# A helical minibinder against a Blastocystis DNA-binding family protein

The starting design was a 68-residue minibinder that laid its second helix against a double-stranded DNA-binding family protein from Blastocystis.

Target sequence: MAGMQNQQQAKEQQQAQEEARKKLLHSLIDTEARARLGRIALVDPAKARSIEDRIIVLAQQGNIGTVTDAQVKAILEGMDTAAHTTVTIKRTKNFDDDDDDIDDDF

Starting binder sequence: SSESKLSELLRKLREAEEALEEAKKEAKKAEKEEKENGGGGSAVIRALLKYYLANQQYLELQAEIENQ

Predicted complex (target, then binder):
């Protein structure tokens, strides 16, 4: 039974961690921002958790101000812009490589 | 040796547990004072952040010890 007590304590502490995370984020994030994160979590839970982790890191660095809906959108758009930029660069290279046979303009 | 590594991790776990209990008390106190006085949102956030980070460190040490 001693081993069962240790596993019970670990489960309780993991539950306490998630409760603390929820309380912390509730205090850091305004109502509209929290609603947006909830919608993101329905579609892509890992992305929502990444945004939350970034918010916690910013708070740890001393940026303890309320996170607004616009700031959550900006974090999300930064993630999407990086992916879009990569795709655009690949298409531009492909265009330049195909123009070999038109060099004598007459 | 393996026992030396485990002894060091157990020492860190005890220290993390003490820090966690202190942070838990501070977070409860900050939440109670905010409800009674209606101010100090930054103090609540700092206490909750300290508690969250202390709890995370405690759980990470527990997981590392289980891997020994």
């Amino acid at each position: 039974m001693a081993g069962m007590q240790n596993q019970q304590q670990a489960k309780e502490q993991q539950q306490a961690q998630e409760e603390a995370r929820k309380k912390l984020l509730h205090s850091l994030i305004d109502t509209e921002a929290r609603a947006r994160l909830g919608r993101i979590a329905l579609v892509d839970p890992a992305k929502a958790r990444s945004i939350e982790d970034r918010i916690i890191v910013l708070a740890q660095q001393g940026n303890i101000g309320t996170v607004t809906d616009a700031q959550v959108k900006a974090i999300l758009e930064g993630m999407d812009t990086a992916a879009h930029t990569t795709v655009t660069i690949k298409r531009t290279k492909n265009f330049d490589d195909d123009d070999d046979d038109i060099d004598d303009d007459f | 040796s393996s026992e030396s590594k485990l002894s060091e991790l157990l020492r860190k776990l005890r220290e993390a547990e003490e820090a966690l209990e202190e942070a838990k008390k501070e977070a409860k106190k900050a939440e109670k004072e905010e409800k009674e006085n209606g101010g100090g949102g930054s103090a609540v956030i700092r206490a909750l952040l300290k508690y969250y980070l202390a709890n995370q460190q405690y759980l990470e040490l527990q997981a590392e010890i289980e891997n020994q």

Early in that helix, binder Ile45, Leu48 and Leu49 covered a largely hydrophobic patch around target Leu24, Leu28 and Ile64. Further along, binder Tyr51, Tyr52, Asn55, Tyr58 and Leu59 followed a target helix rich in alanine and glutamine. From the binder's first helix, Glu31 formed a salt bridge with target Lys23.

All structures and binding outcomes here were computed, not measured. Each candidate was made from, and compared with, the best design so far, called the baseline.

## Along the target's glutamine-rich helix

The first candidate combined L20S and Y51W and was predicted to bind far better. Binder Tyr51 had rested against target Ala20, whereas the larger tryptophan spread across Ala16, Glu19 and Ala20. Binder Asn55 moved its hydrogen bond from target Gln17 to the backbone of Ala16. Binder position 20 only grazed target Gln13 before and after. Alanines leave room for a broad ring, making Trp51 a plausible contributor, although the edits were not separated. Both entered the baseline.

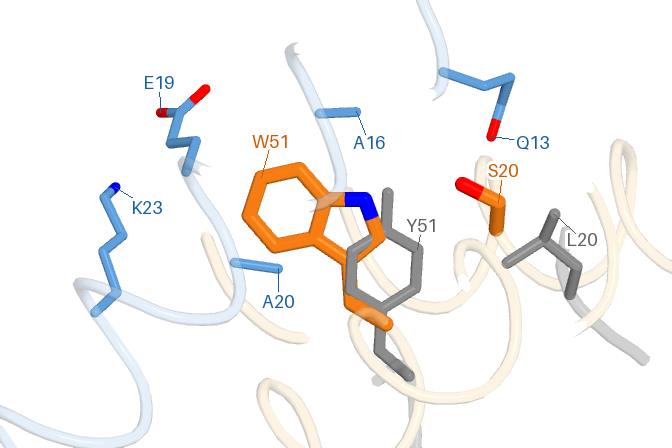
Y51W and L20S beside target Gln13, Ala16, Glu19 and Ala20, with old side chains gray, new ones orange and target residues blue. Each close-up shows one of several predicted models, with close polar atoms joined by dashes; the discussion ignores those that don't recur across predictions.

With E17L and L59N, computed binding stayed about level, and neither edit was kept. Binder position 17 exchanged a hydrogen bond to target Gln9 for packing against Gln13. Binder Leu59 had lain against target Gln13, Gln14 and Gln17; asparagine still touched Gln14 and hydrogen-bonded to Gln17 and the Gln13 backbone. Glutamine offers both methylene groups and an amide, which may let this surface accept either kind of partner.

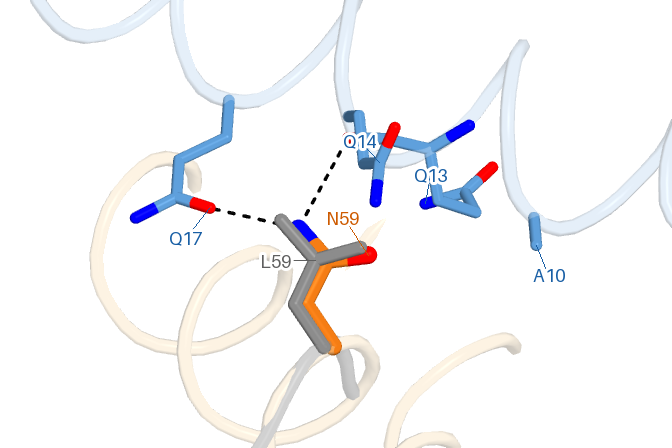
L59N among target Ala10, Gln13, Gln14 and Gln17.

Q62Y alone made no clear difference to predicted binding. Binder Gln62 had scarcely reached target Ala10, and tyrosine settled against Asn6 and Ala10. The added contact brought no evident benefit, so the baseline stood.

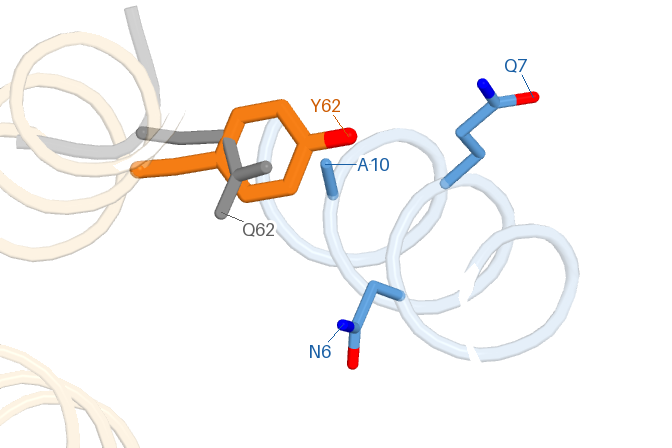
Q62Y near target Asn6, Gln7 and Ala10.

## The hydrophobic patch and its neighboring loop

G41R was predicted to improve binding. Binder Gly41 had made no lasting contact, but arginine hydrogen-bonded to target Thr66 and to the backbones of Ser27 and Ile64. Its long side chain ends in a guanidinium group well suited to donating hydrogen bonds to carbonyl oxygens, and it probably helped by bridging the target's helix and loop. Arg41 was carried forward.

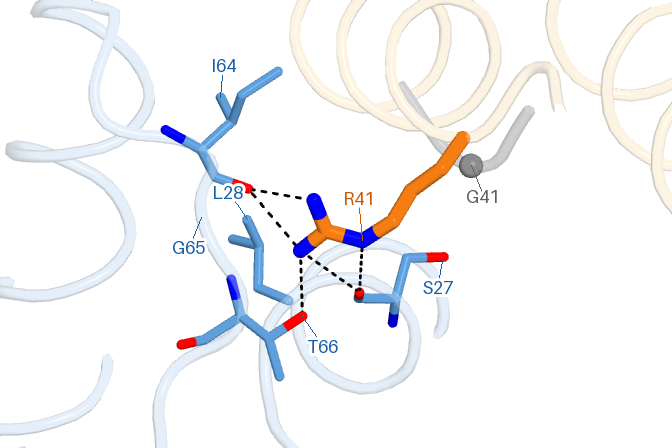
G41R with target Ser27, Leu28, Ile64, Gly65 and Thr66.

Pairing I45F with Y58K sent computed binding sharply down. Binder Ile45 had fitted against target Ser27, Leu28 and Ile64; phenylalanine gained Leu24 but lost Ile64. At binder position 58, lysine gave up tyrosine's packing against target Gln9 and Gln13, merely brushing the latter. Binder Glu31 also lost its salt bridge, and Arg41 its bond to target Ser27. Either edit could have been responsible, and both were dropped.

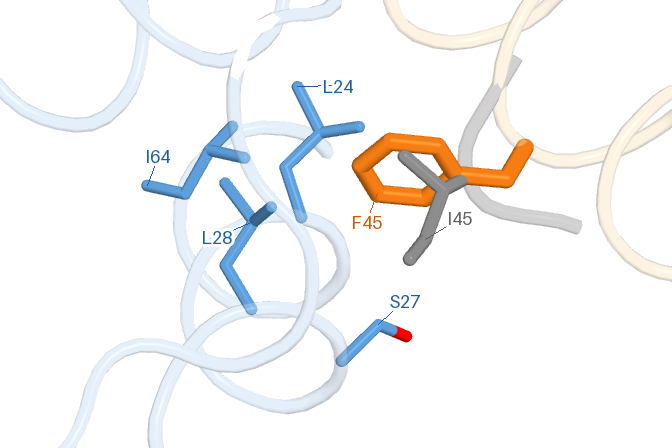
I45F against target Leu24, Ser27, Leu28 and Ile64.

The candidate carrying I45L and Q56L was strongly disfavored by the calculation and set aside. Binder Leu45 met the same target residues as isoleucine had, and position 56 remained at the fringe of target Gln17. Binder Arg41, however, lost its bond to the backbone of target Ile64. Different branching at position 45 may have disturbed the fit by the loop, but the contacts did not explain so large a drop.

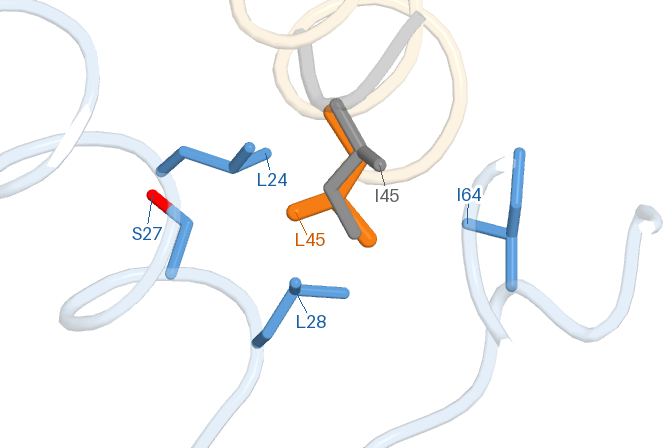
I45L beside target Leu24, Ser27, Leu28 and Ile64.

## The middle of the binder's second helix

L53F with L59I was predicted to bind about as well as the baseline, which was retained. At binder position 53, phenylalanine kept leucine's contact with target Gln60 and added Ile56. Binder Ile59 held target Gln14 and Gln17 but let go of Gln13. These changes may have been minor or may have offset each other.

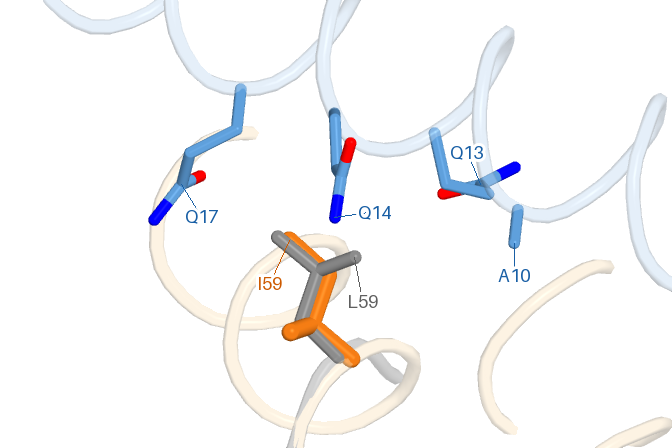
L59I facing target Ala10, Gln13, Gln14 and Gln17.

L48D and W51K made a candidate far less likely to bind, by the model. Binder Asp48 formed a salt bridge with target Lys23 but lacked leucine's contact with Leu24. Binder Lys51 hardly reached target Ala20, abandoning the surface tryptophan had covered. Binder Ile45 also lost target Leu28, and Arg41 its bond to target Ile64. The new charge pair apparently could not repay the lost nonpolar packing, and neither edit survived.

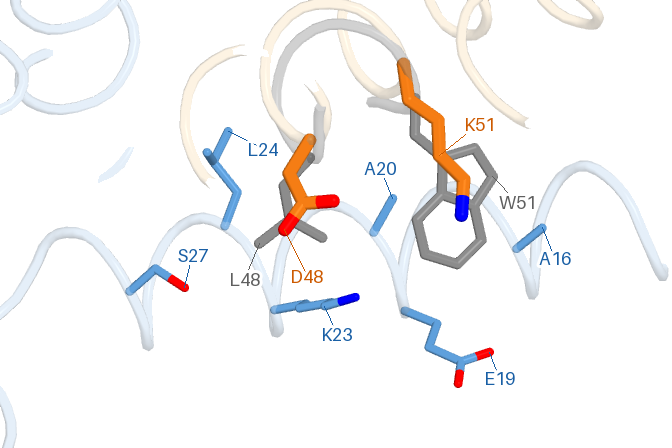
L48D and W51K along target Ala16, Glu19, Ala20, Lys23 and Leu24.

Together, W51Y and N55P were predicted to impair binding and were discarded. Binder Tyr51 preserved tryptophan's partners and added a hydrogen bond to target Glu19. Binder Pro55 touched target Gln13, Ala16 and Gln17 but lacked asparagine's bond to the Ala16 backbone. Proline has no backbone amide hydrogen and tends to distort helices, a possible cause, though the smaller ring at position 51 could also have mattered.

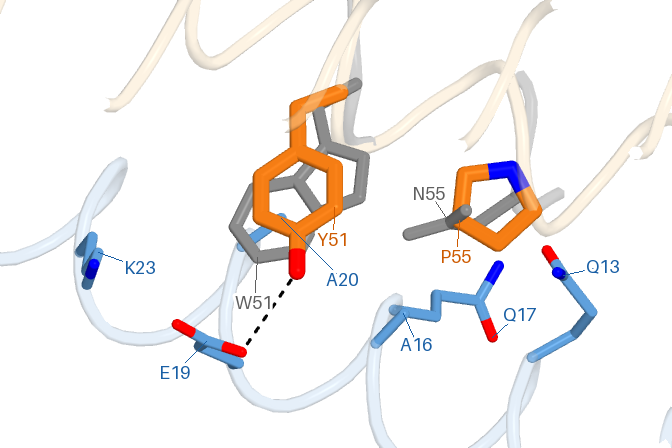
W51Y and N55P near target Gln13, Ala16, Gln17, Glu19 and Ala20.

The combination of N55A and Q62Y was favored by the calculation and became the baseline. Binder Ala55 stayed against target Ala16 and Gln17 without asparagine's hydrogen bond. Binder Tyr62 extended glutamine's contact with target Ala10 to Asn6 and Gln7, while binder Tyr58 and Leu59 also gained Ala10. Small, helix-favoring alanine may have let the helices settle together. Q62Y alone had been neutral, but on an earlier baseline, so the gain could have come from either edit or their cooperation.

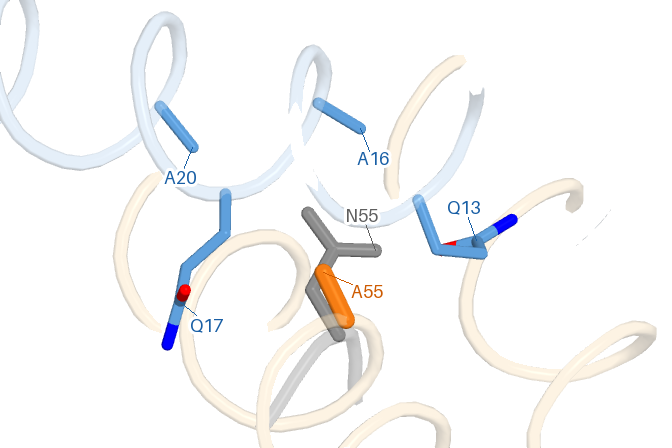
N55A opposite target Gln13, Ala16, Gln17 and Ala20.

## Toward the target's N-terminus

L13Y plus L59F was predicted to bind much worse, leaving the baseline in place. Binder position 13 stayed peripheral, skimming target Gln9 instead of Asn6. Binder Leu59 had nestled among target Ala10, Gln13, Gln14 and Gln17, whereas phenylalanine only brushed Gln14 and Gln17. Binder Ala55 and Tyr58 lost contact with target Ala16 and Gln9, respectively. The ring at position 59 may have been too bulky, although an effect of Tyr13 could not be excluded.

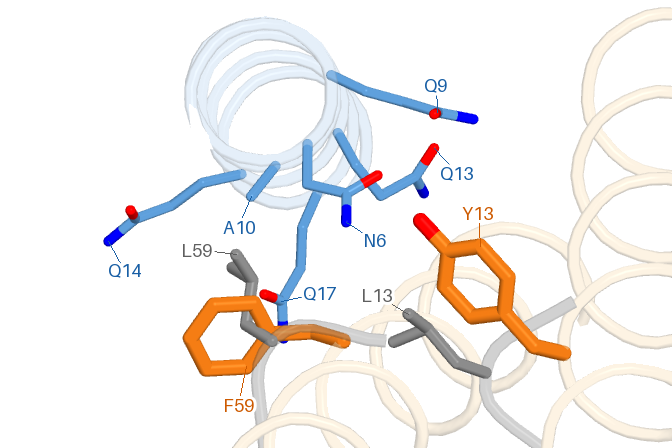
L59F and L13Y with target Asn6, Gln9, Ala10, Gln13, Gln14 and Gln17.

L59T left computed binding essentially unchanged and was not adopted. Threonine replaced leucine's broad packing with a hydrogen bond to target Gln17, and binder Glu21 gained a bond to target Gln13. Polar contacts apparently could stand in here, which suggested that leucine's packing was not itself essential.

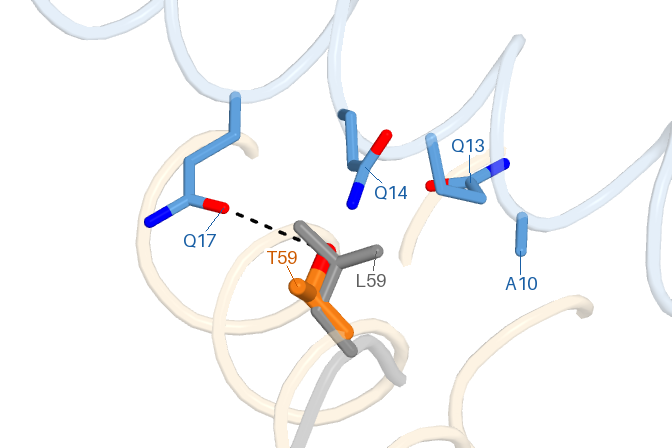
L59T beside target Ala10, Gln13, Gln14 and Gln17.

After Y58E, computed binding went down. Binder Tyr58 had spanned target Gln9, Ala10 and Gln13; glutamate kept only Gln13, though it added a hydrogen bond there. Binder Ser20 lost its own bond to Gln13, and Trp51 lost target Ala16. This single edit suggested that the ring's coverage was worth more than the new polar contact, and Tyr58 remained.

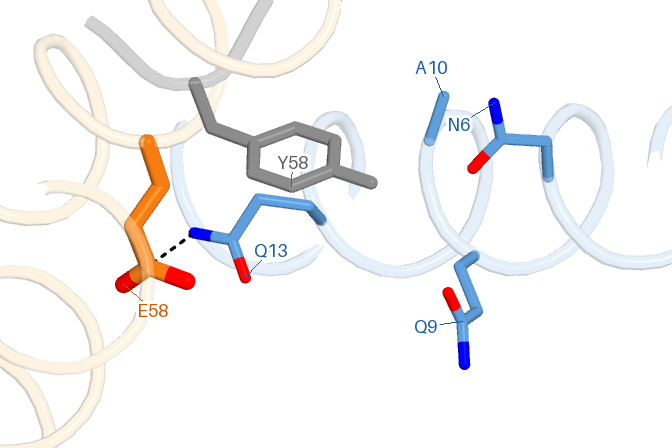
Y58E near target Asn6, Gln9, Ala10 and Gln13.

## The flank around target Ile56 and Gln60

The candidate with L49Q and Y62N was less likely to bind, by the model. Binder Leu49 had sat against target Leu24, Ala59 and Gln60; glutamine kept Leu24 and hydrogen-bonded to the Ala59 backbone, while binder Arg41 and Ile45 both lost target Ile64. Binder Asn62 only grazed target Asn6 and Ala10, where tyrosine had packed. With both ends of the interface thinned, the cost could not be assigned to either edit, and neither was kept.

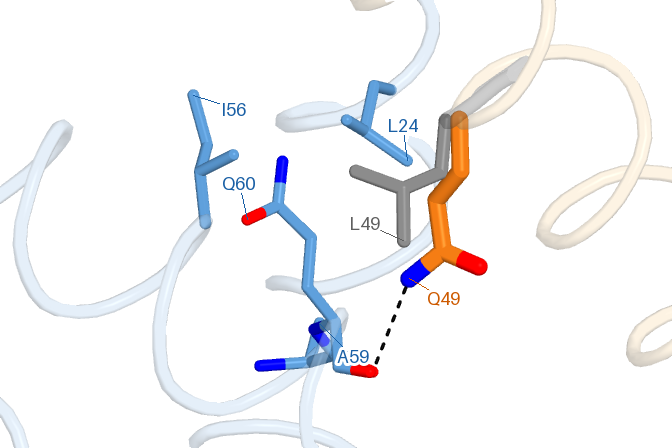
L49Q among target Leu24, Ile56, Ala59 and Gln60.

Y52F with L59E was neither favored nor disfavored by the calculation. Binder Phe52 still lay against target Gln17, Arg21 and Ile56 but lost the hydrogen bond to Arg21, hinting that the hydroxyl was dispensable. Binder Glu59 lost target Ala10, kept Gln13 and Gln14, and hydrogen-bonded to Gln17. The baseline did not change.

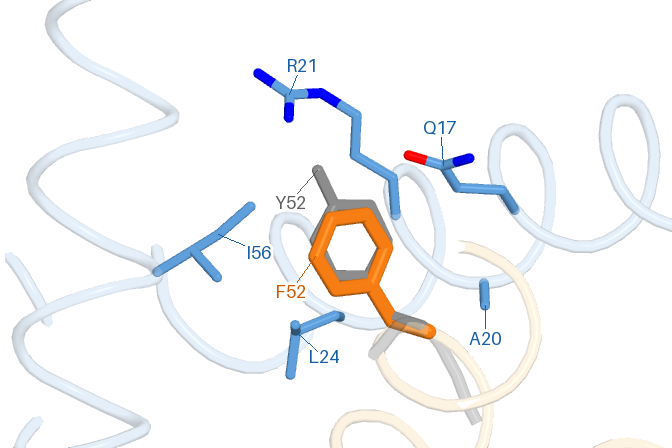
Y52F surrounded by target Gln17, Ala20, Arg21, Leu24 and Ile56.

L53D was predicted to bind much like the baseline and was not carried forward. Aspartate hydrogen-bonded to target Gln60, where leucine had simply rested, and binder Ala55 lost contact with target Ala16. Given the earlier result with phenylalanine, binder position 53 appeared permissive.

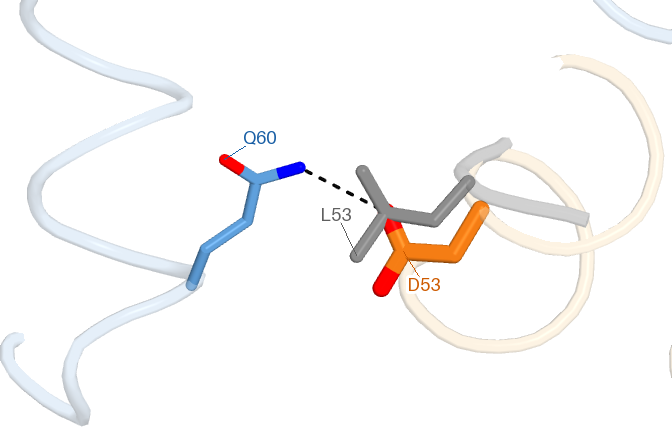
L53D next to target Gln60.

## The interface as a whole

The best design carried L20S, G41R, Y51W, N55A and Q62Y. It was predicted to bind far better than the start, with a confidently modelled interface.

Final binder sequence: SSESKLSELLRKLREAEEASEEAKKEAKKAEKEEKENGGGRSAVIRALLKWYLAAQQYLELYAEIENQ

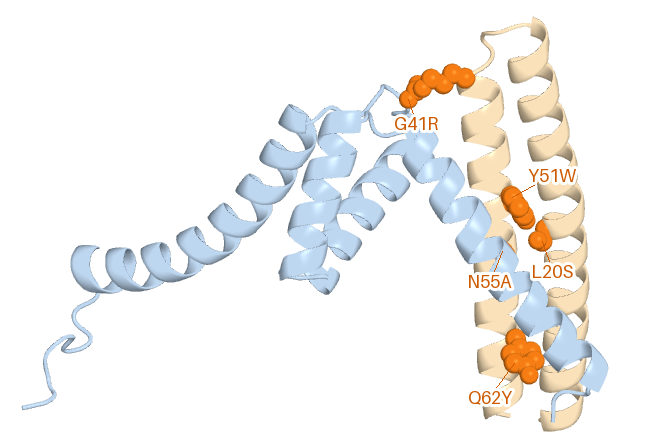
The final complex, with the target pale blue, the binder pale orange and side chains that differ from the start as orange spheres.

The predictions favored a binder helix with arginine at position 41, hydrogen-bonded to the target's helix and loop, followed by Ile45, Leu48 and Leu49 over the hydrophobic patch. Along the target's glutamine-rich helix, they favored aromatic side chains at binder positions 51, 52, 58 and 62 around a small alanine at 55. Single edits supported Arg41 and Tyr58 directly; the other preferences were inferred from paired edits and contacts. Binder positions 53 and 59 accepted both polar and nonpolar residues.

The calculation disfavored glutamate at binder position 58, along with combinations that reshaped Ile45, made positions 48, 49 or 51 strongly polar, or placed proline at 55 or phenylalanine at 59. By these predictions, the trade to avoid was giving up close packing over the hydrophobic patch, or beneath Trp51 and Tyr58, for an extra hydrogen bond or salt bridge.